# Substitutions in a minibinder against a Maribacter DUF7668 domain

The surface this binder covers runs from a helix of the target across several strands and their adjoining loops. It is rich in acidic side chains, with aromatic and aliphatic ones set among them. The target is a DUF7668 domain-containing protein from Maribacter, and the binder is a 92-residue miniprotein. Every structure and every effect on binding here comes from computational modelling, and none has been measured.

Target sequence: MIDNDMHQLAYNLNNELLDYINHRNLNKLNSNYGITSAMFEEIEEVINDVGVDLKKVGLKIKGGKLLDIWEFDELNGYGVEVDLITINGERTDLTLITELDKVGEGYKLEYRQLGVM

Starting binder: MKKKYIKRMKKLKERYPKKYELRINTMKDLMIKNNIKIGKGKITIEQLKKVAKEFNEELEKKGLSKLPKEEAAFIAYLQSRYGPDFEKDLLK

The two are predicted to dock like this:
Amino acid sequence: MIDNDMHQLAYNLNNELLDYINHRNLNKLNSNYGITSAMFEEIEEVINDVGVDLKKVGLKIKGGKLLDIWEFDELNGYGVEVDLITINGERTDLTLITELDKVGEGYKLEYRQLGVM
Amino acid sequence: MKKKYIKRMKKLKERYPKKYELRINTMKDLMIKNNIKIGKGKITIEQLKKVAKEFNEELEKKGLSKLPKEEAAFIAYLQSRYGPDFEKDLLK
């Protein structure tokens, strides 16, 4: 069961993660999302492979607040996927794949993969 | 959902063949370590959860991003059910 609050939380957290990626904020990527410099190098490789230069053009969620979210059947938490475009509105083949894990009374967004669809 | 993971696996293999092979071999090694039969096997839900968790821990140690939980479990299922050549049936 996915309500509006869960959608909004997933959207806000994925936007925060994208903001840190766009600005190469390695400290926040590590402290908030567990993304090491080695993992960020992998993320940069994928972005560069699709022809996006992060230093010139950032990435944003395609379609505003619309994202794919579902609750796992046998694995606790939620899967979240968002398709990305450039800030200029150009199509990419990139999808940001994350998970929401319940931590106490709240949720923590976990980075999983940036992949080409 | 199954078709989505197959498409992602194919893309990863095409674009990043060494990282793909490292992930496939990491899961294979973990299944062997946990006495899970590869090929014509019947992996239990508890075994899936265990190896998917250990898989992501091993990926992290190798400096690789973790896989989505459902994708990691799907890889374990495929190796158990179809063995090391599961790609021949799914990537035709």
């Amino acid at each position: 069961m996915i309500d509006n609050d869960m959608h909004q939380l997933a959207y806000n957290l994925n936007n925060e993660l994208l903001d840190y990626i766009n600005h190469r904020n390695l400290n926040k990527l590590n402290s908030n999302y567990g993304i090491t410099s080695a993992m960020f190098e992998e993320i940069e490789e994928v972005i560069n492979d699709v022809g996006v230069d992060l230093k010139k053009v950032g990435l944003k969620i395609k379609g505003g607040k619309l994202l794919d979210i579902w609750e796992f059947d046998e694995l606790n938490g939620y899967g979240v996927e968002v398709d990305l475009i450039t800030i200029n509105g150009e199509r990419t083949d990139l999808t940001l794949i994350t998970e929401l894990d319940k931590v106490g009374e709240g949720y923590k967004l976990e980075y999983r993969q940036l992949g080409v669809m | 959902m199954k078709k989505k993971y197959i498409k992602r696996m194919k893309k990863l293999k095409e674009r990043y063949p060494k990282k793909y092979e490292l992930r496939i071999n990491t899961m294979k090694d973990l299944m062997i370590k946990n006495n899970i039969k590869i090929g014509k096997g019947k992996i239990t839900i508890e075994q899936l959860k265990k190896v998917a968790k250990e898989f992501n821990e091993e990926l992290e140690k190798k400096g690789l991003s973790k896989l989505p939980k459902e994708e990691a479990a799907f890889i374990a299922y495929l190796q158990s059910r179809y063995g090391p050549d599961f790609e021949k049936d799914l990537l035709k």

In the starting model, the binder's first helix lies over the target's strands, near Trp70, Glu81 and Ile97. Binder residues 15 to 23 face Glu42, Glu45, Val46 and Asp49 on the target's helix. The binder's loop leading into its fourth helix passes the target's Arg112, and that helix begins beside the target's Phe72 and Glu99. Each trial alters the best design so far and is compared with it.

## Trial 1: Arg8 to Asn

Arg8, in the binder's first helix, forms a salt bridge with the target's Glu81 and rests against Ile97. Replacing it with Asn is a probable impairment to predicted binding. Asn8 hydrogen-bonds to the target's Gln113 and touches Met117, but both original contacts go. It is likely too short to span Glu81 and Ile97, and we keep Arg.

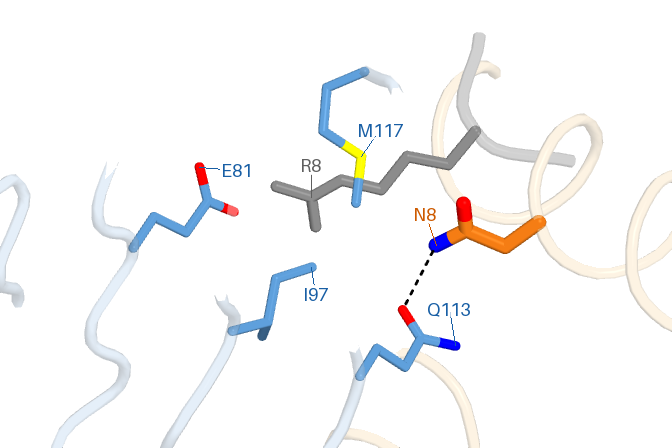
Arg8 to Asn near Glu81, Ile97, Gln113 and Met117, with the old side chain gray, the new one orange and target residues blue. Dashes in these pictures mark polar contacts in a single prediction; the text counts only contacts that most of the models share.

## Trial 2: Tyr5 to Phe

Tyr5, in the same binder helix, only grazes the target's Trp70. When you put Phe there, predicted affinity falls. Phe5 makes no consistent contact with the target, although the binder's Lys4 gains a salt bridge to the target's Asp68. The contacts don't explain why losing the hydroxyl hurts. Tyr stays.

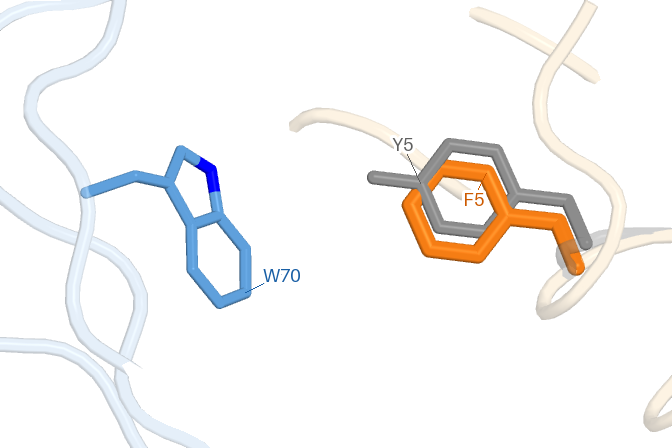
Tyr5 to Phe beside the target's Trp70.

## Trial 3: Pro68 to Ser

Pro68, in the loop just before the binder's fourth helix, sits against the target's Ile97 and Arg112. Ser here yields a binder predicted to be tighter, and this becomes the best design so far. Ser68 only brushes the target's Phe72, Glu99 and Arg112, while the binder's Lys4 gains contact with Trp70. With less direct packing, the benefit may lie in the backbone: removing the proline ring could let the loop settle more comfortably.

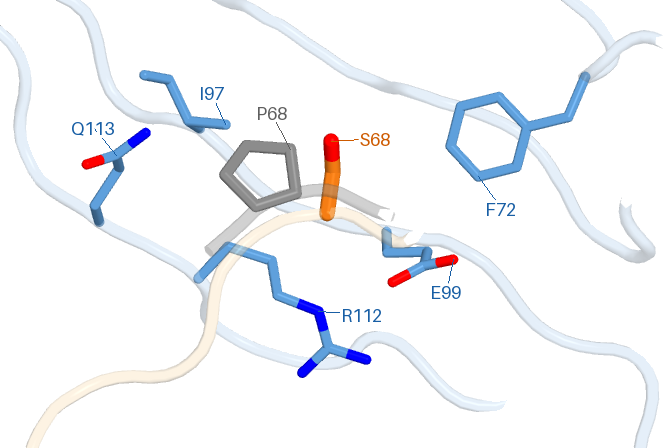
Pro68 to Ser among the target's Phe72, Ile97, Glu99, Arg112 and Gln113.

## Trial 4: Leu64 to Lys and Glu71 to Asp

The binder's Leu64, in the same loop, makes glancing contact with the target's Met39 and Glu42, and its Glu71, in the fourth helix, hydrogen-bonds to the target's Gln113. Relative to the best design so far, Lys64 with Asp71 makes an equivalent binder in the prediction. Lys64 remains peripheral, and Asp71 touches Gln113 without the hydrogen bond. Small gains and losses elsewhere may cancel. Neither substitution is kept.

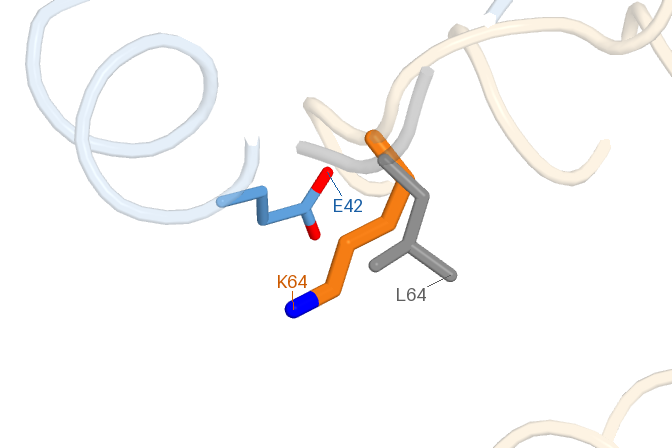
Leu64 to Lys beside the target's Glu42.

## Trial 5: Ser65 to Tyr

Ser65, in that binder loop, hydrogen-bonds to the target's Glu42. Tyr in its place is a probable impairment, and the computed loss is large. The new residue lies against the target's Glu42, Val46 and Gln113 and bonds to the Glu42 backbone, but the binder's Tyr16 loses its packing against Glu45 and Val46, and Arg8 leaves Ile97. The ring seems to make room for itself at its neighbours' expense, so Ser remains.

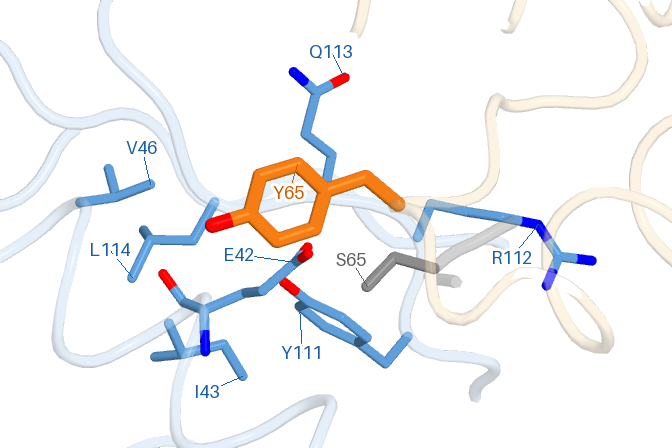
Ser65 to Tyr, with the target's Glu42, Val46, Gln113 and nearby residues.

## Trial 6: Lys4 to Tyr and Arg8 to Ile

The binder's Lys4 and Arg8 both form salt bridges with the target's Glu81, while resting on Trp70 and Ile97 respectively. When you put in Tyr4 and Ile8 together, predicted affinity falls sharply. The binder can no longer be placed reliably, so there are no new contacts to read. Removing both positive partners of Glu81 is a plausible cause, and the pair is dropped.

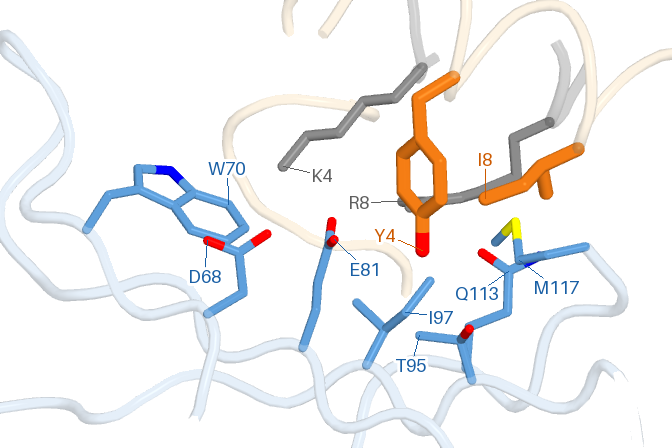
Lys4 to Tyr and Arg8 to Ile near the target's Trp70, Glu81 and Ile97.

## Trial 7: Lys4 to Tyr

Here the binder's Lys4, which touches the target's Trp70 and pairs with Glu81, changes alone. Tyr yields a looser binder in the model, though the loss is smaller than with the pair. Tyr4 hydrogen-bonds to Glu81 and lies against it and Met117, leaving Trp70. A neutral hydroxyl appears a poor replacement for the charge, and Ile8 presumably added to the previous loss. We keep Lys.

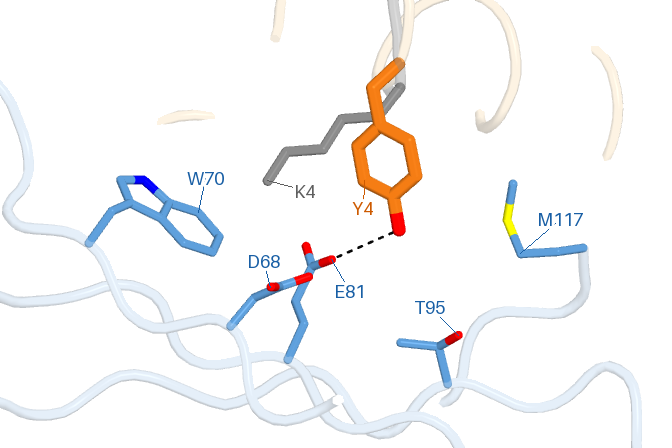
Lys4 to Tyr near the target's Trp70, Glu81 and Met117.

## Trial 8: Ser65 to Ile

This substitution swaps the binder's Ser65, hydrogen-bonded to the target's Glu42, for a branched hydrocarbon. Against the best design so far, Ile makes a far poorer predicted binder, with no trustworthy placement on the target. Ile cannot offer a side-chain hydrogen bond and, like Tyr, is probably too bulky. It is discarded.

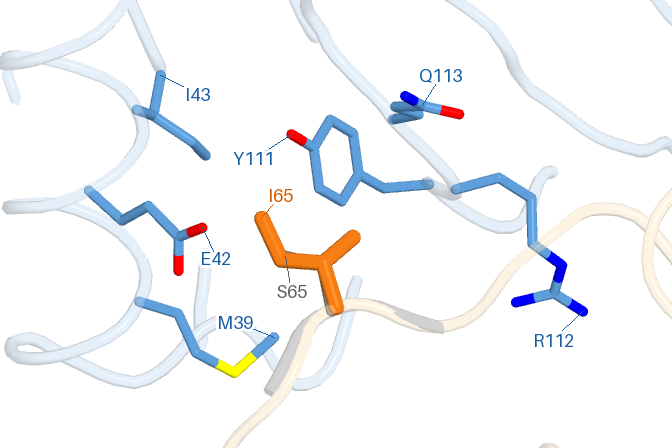
Ser65 to Ile near the target's Met39, Glu42 and Gln113.

## Trial 9: Glu70 to Gly

Glu70, early in the binder's fourth helix, hydrogen-bonds to the target's Trp70 and leans on Phe72. Gly here is a probable impairment, with a steep drop in computed binding. Only a faint contact with Phe72 survives, and the binder's Lys4 also loses Trp70. The missing side chain likely accounts for much of this, though glycine may also loosen the helix. Glu is retained.

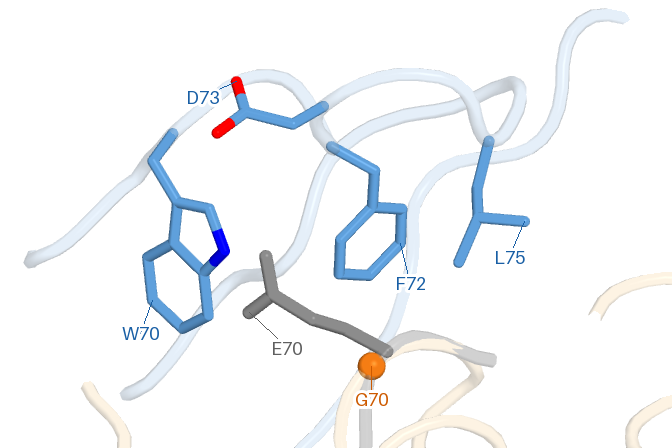
Glu70 to Gly beside the target's Trp70 and Phe72.

## Trial 10: Leu67 to Glu and Lys69 to Asp

The binder's Leu67 makes a backbone hydrogen bond to the target's Arg112. Its Lys69 forms salt bridges with the target's Glu99 and Asp101, bonds to the Asn76 backbone and lies against Phe72. When you introduce Glu67 and Asp69, predicted affinity drops heavily, and the docking becomes uncertain. Asp69 would face acids that Lys complemented, which suggests repulsion, but the substitutions cannot be separated here. Both are dropped.

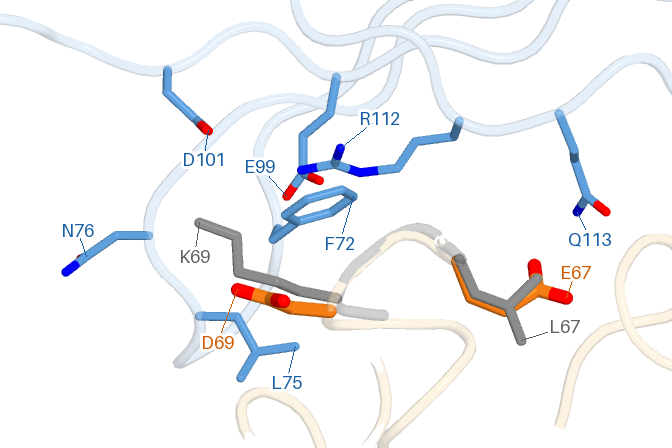
Lys69 to Asp and Leu67 to Glu, overlaid on the earlier design's pose near the target's Glu99, Asp101 and Arg112.

## Trial 11: Leu67 to Phe

The binder's Leu67, whose backbone bonds to the target's Arg112, now changes alone. Phe yields a binder predicted to be about equivalent to the best design so far. The backbone bond persists, Phe67 packs against the target's Gln113, and the binder's Lys66 gains a backbone bond to Arg112. These additions bring no clear advantage, perhaps because either hydrophobic residue supports the main chain adequately. Leu stays.

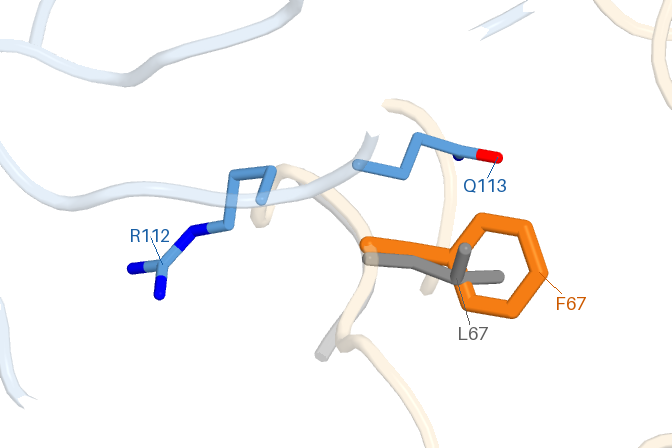
Leu67 to Phe beside the target's Arg112 and Gln113.

## Trial 12: Lys49 to Tyr and Glu71 to Asp

Lys49, in the binder's third helix, touches the target's Glu74 and bonds to its backbone, while the binder's Glu71 bonds to the target's Gln113. Compared with the best design so far, Tyr49 with Asp71 makes a much poorer binder in the model. Tyr49 rests on the target's Leu75 instead, Asp71 hardly reaches Gln113, and the binder's Lys69 loses its bond to Asn76. Asp71 was tolerated alongside Lys64, which casts suspicion on Tyr49 without isolating it. Neither is kept.

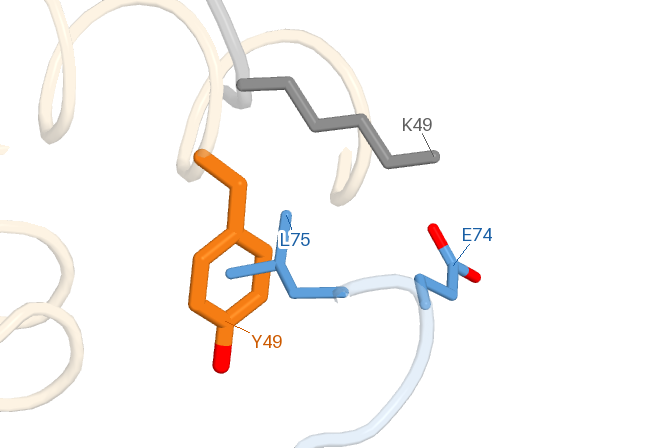
Lys49 to Tyr beside the target's Glu74 and Leu75.

## Trial 13: Ser65 to Asp

The binder's Ser65, the hydrogen-bond partner of the target's Glu42, now becomes a small acid. Asp here is a probable impairment to modelled binding, though milder than Tyr or Ile. Asp65 touches the target's Gln113 but has no bond to Glu42, and the binder's Tyr16 again loses its packing on Glu45 and Val46. Its modest size may limit the damage, but a carboxylate is an unlikely partner for Glu42. Ser stays.

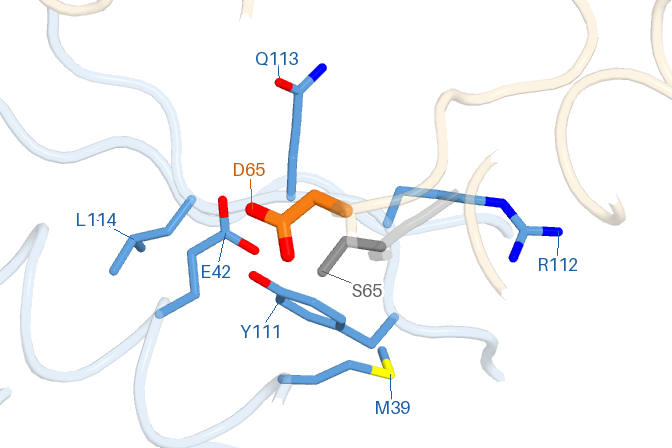
Ser65 to Asp near the target's Glu42, Arg112 and Gln113.

## Trial 14: Lys19 to Glu and Ser65 to Glu

Lys19, in the binder's second helix, is in only marginal contact with the target's Glu42, the residue to which Ser65 bonds. When you put Glu at both positions, predicted affinity falls a long way, and no dependable complex emerges. Crowding more negative charge around Glu42 is the likely trouble, although neither substitution can be blamed alone. The pair is discarded.

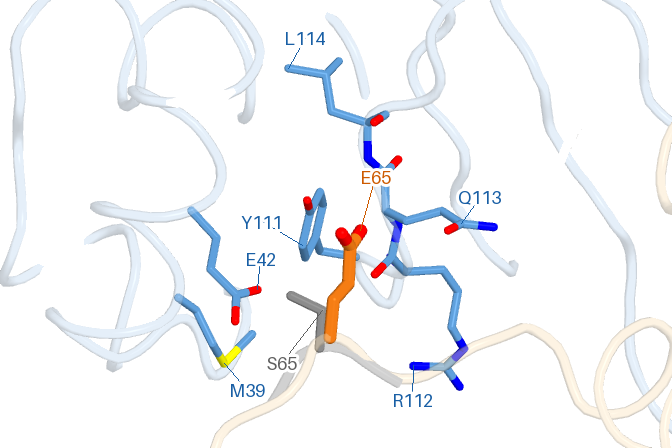
Ser65 to Glu, overlaid on the earlier design's pose near the target's Met39, Glu42 and Gln113.

## Trial 15: Tyr16 to Lys and Leu64 to Lys

Tyr16, in the loop after the binder's first helix, lies against the target's Glu45 and Val46 and hydrogen-bonds to Asp49. The binder's Leu64 skims the target's Met39 and Glu42. Lys at both positions yields a tighter predicted binder, which becomes the best design so far.

Lys16 forms salt bridges with Glu45 and Asp49, and Lys64 now forms one with Glu42. The binder's Arg15 also pairs with Asp49 and its Lys11 reaches Val116, while Glu71 gives up its bond to Gln113. Positive charge along this acidic helix is the likely benefit. Neither lysine was tried alone, so the credit belongs to the pair.

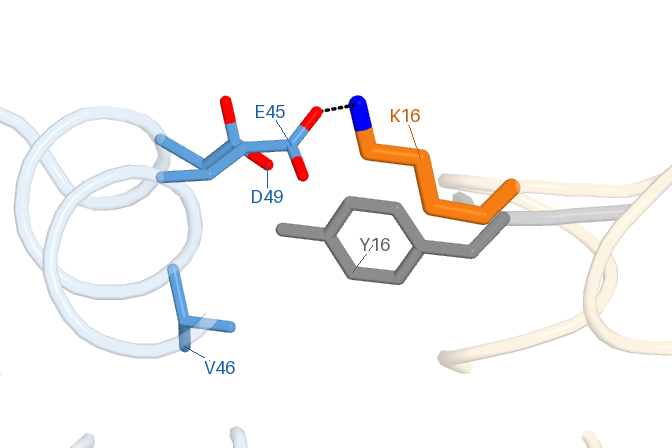
Tyr16 to Lys beside the target's Glu45, Val46 and Asp49.

## Trial 16: Arg8 to Lys and Glu70 to Asn

The binder's Arg8 engages the target's Glu81 and Ile97, and its Glu70 engages the target's Trp70 and Phe72. Relative to the best design so far, Lys8 with Asn70 makes a far poorer predicted binder, whose position on the target is uncertain. Both new side chains are shorter and may fall short of the old contacts, but their shares of the loss are unknown. We keep the originals.

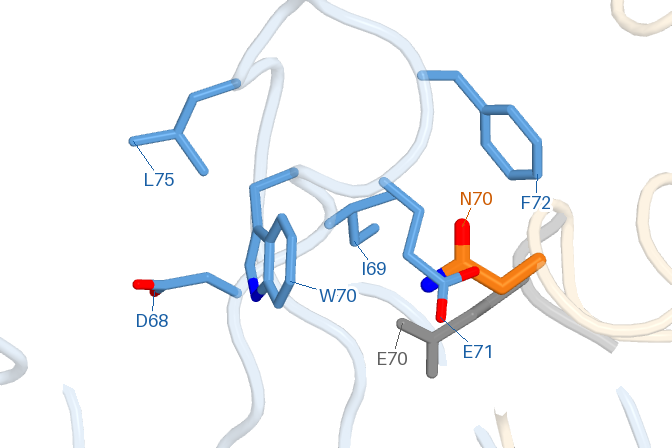
Glu70 to Asn near the target's Trp70, Phe72 and Leu75.

## Trial 17: Lys4 to Leu

The binder's Lys4 still lies against the target's Trp70 and pairs with Glu81. Leu here is a probable impairment to computed binding. Leu4 touches the target's Met117 instead, while the binder's Met1 takes up contact with Trp70. As with Tyr, added packing apparently cannot repay the lost salt bridge, so Lys remains.

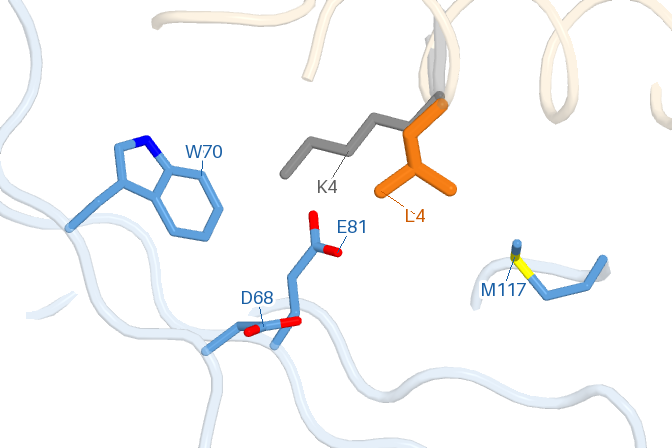
Lys4 to Leu near the target's Trp70, Glu81 and Met117.

## Trial 18: Arg8 to Asn and Lys66 to Met

The binder's Arg8 contacts the target's Glu81 and Ile97. Its Lys66 lies against the target's Arg112, despite their like charges, and makes a backbone bond to Gln113. When you put in Asn8 and Met66, predicted affinity falls markedly. Met66 packs against the target's Tyr111 and Arg112 and bonds to the Arg112 backbone, but Asn8 scarcely touches Met117, and the binder's Arg15 loses its salt bridge to Asp49. Asn8 already hurt the starting design, so Met66's own effect is unclear. Both are dropped.

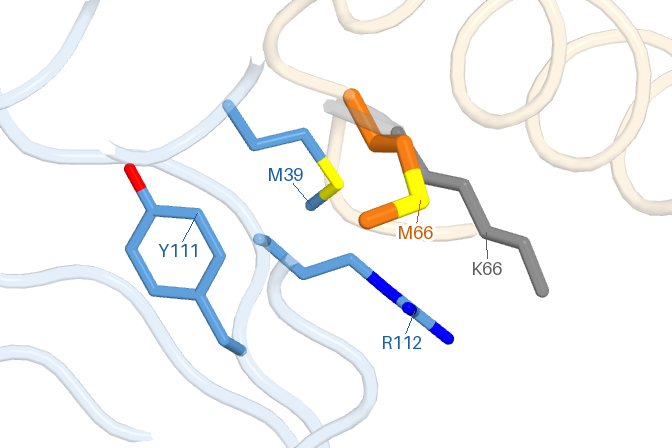
Lys66 to Met near the target's Met39, Tyr111 and Arg112.

## Trial 19: Arg8 to Trp

The binder's Arg8, spanning the target's Glu81 and Ile97, now becomes a large aromatic residue. Trp yields a binder predicted to be roughly equivalent to the best design so far. The salt bridge goes, but the ring spreads over the target's Glu81, Thr95, Ile97, Gly115 and Met117. Broad packing seems able to replace the charge here, which Asn could not supply. With no clear gain, Arg stays.

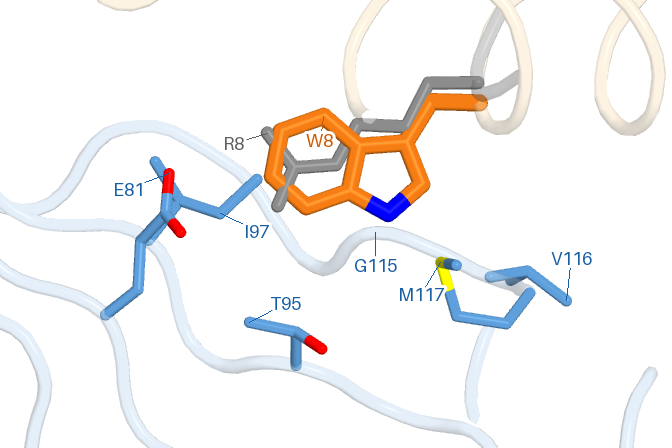
Arg8 to Trp among the target's Glu81, Thr95, Ile97 and Met117.

## The resulting design

The best design overall comes from trial 15 and carries Pro68 to Ser, Tyr16 to Lys and Leu64 to Lys. It is predicted to bind far better than the starting design, and its interface is modelled with confidence.

Final binder: MKKKYIKRMKKLKERKPKKYELRINTMKDLMIKNNIKIGKGKITIEQLKKVAKEFNEELEKKGKSKLSKEEAAFIAYLQSRYGPDFEKDLLK

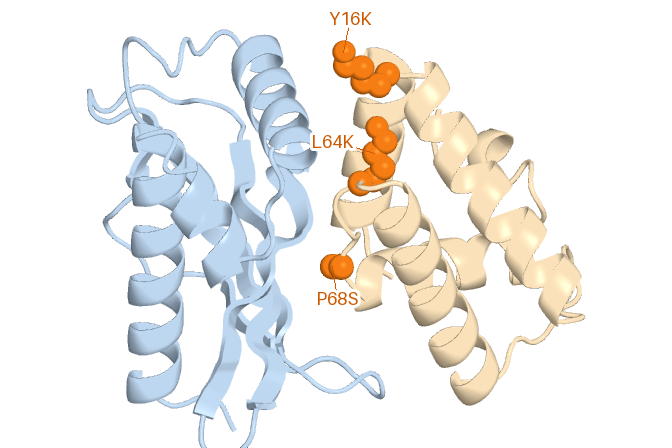
The whole final complex, with the target pale blue, the binder pale orange and the side chains that differ from the start as orange spheres.

## What the target wants from a binder

The predictions favor positive side chains facing the target's acids. Binder Arg15, Lys16 and Lys64 meet Asp49, Glu45 and Glu42 on the target's helix, Lys4 meets Glu81, and Lys69 meets Asp101 while lying against Phe72 and Glu99. Binder position 8 appears to need a large side chain that reaches both Glu81 and Ile97, and either Arg or Trp serves.

Around the start of the binder's fourth helix, the models favor a small hydrogen-bond donor, Ser, at 65, Leu or Phe at 67, and Ser over Pro at 68. They also favor keeping Glu70 against the target's Trp70 and Phe72, Tyr at 5 and, less certainly, Lys at 49.

They disfavor bulk or negative charge at binder position 65, uncharged replacements for Lys4, and short side chains at 8 or 70. New acids facing the target's Glu42 or its Glu99 and Asp101 also look best avoided, though the evidence at the latter site comes only from a paired substitution.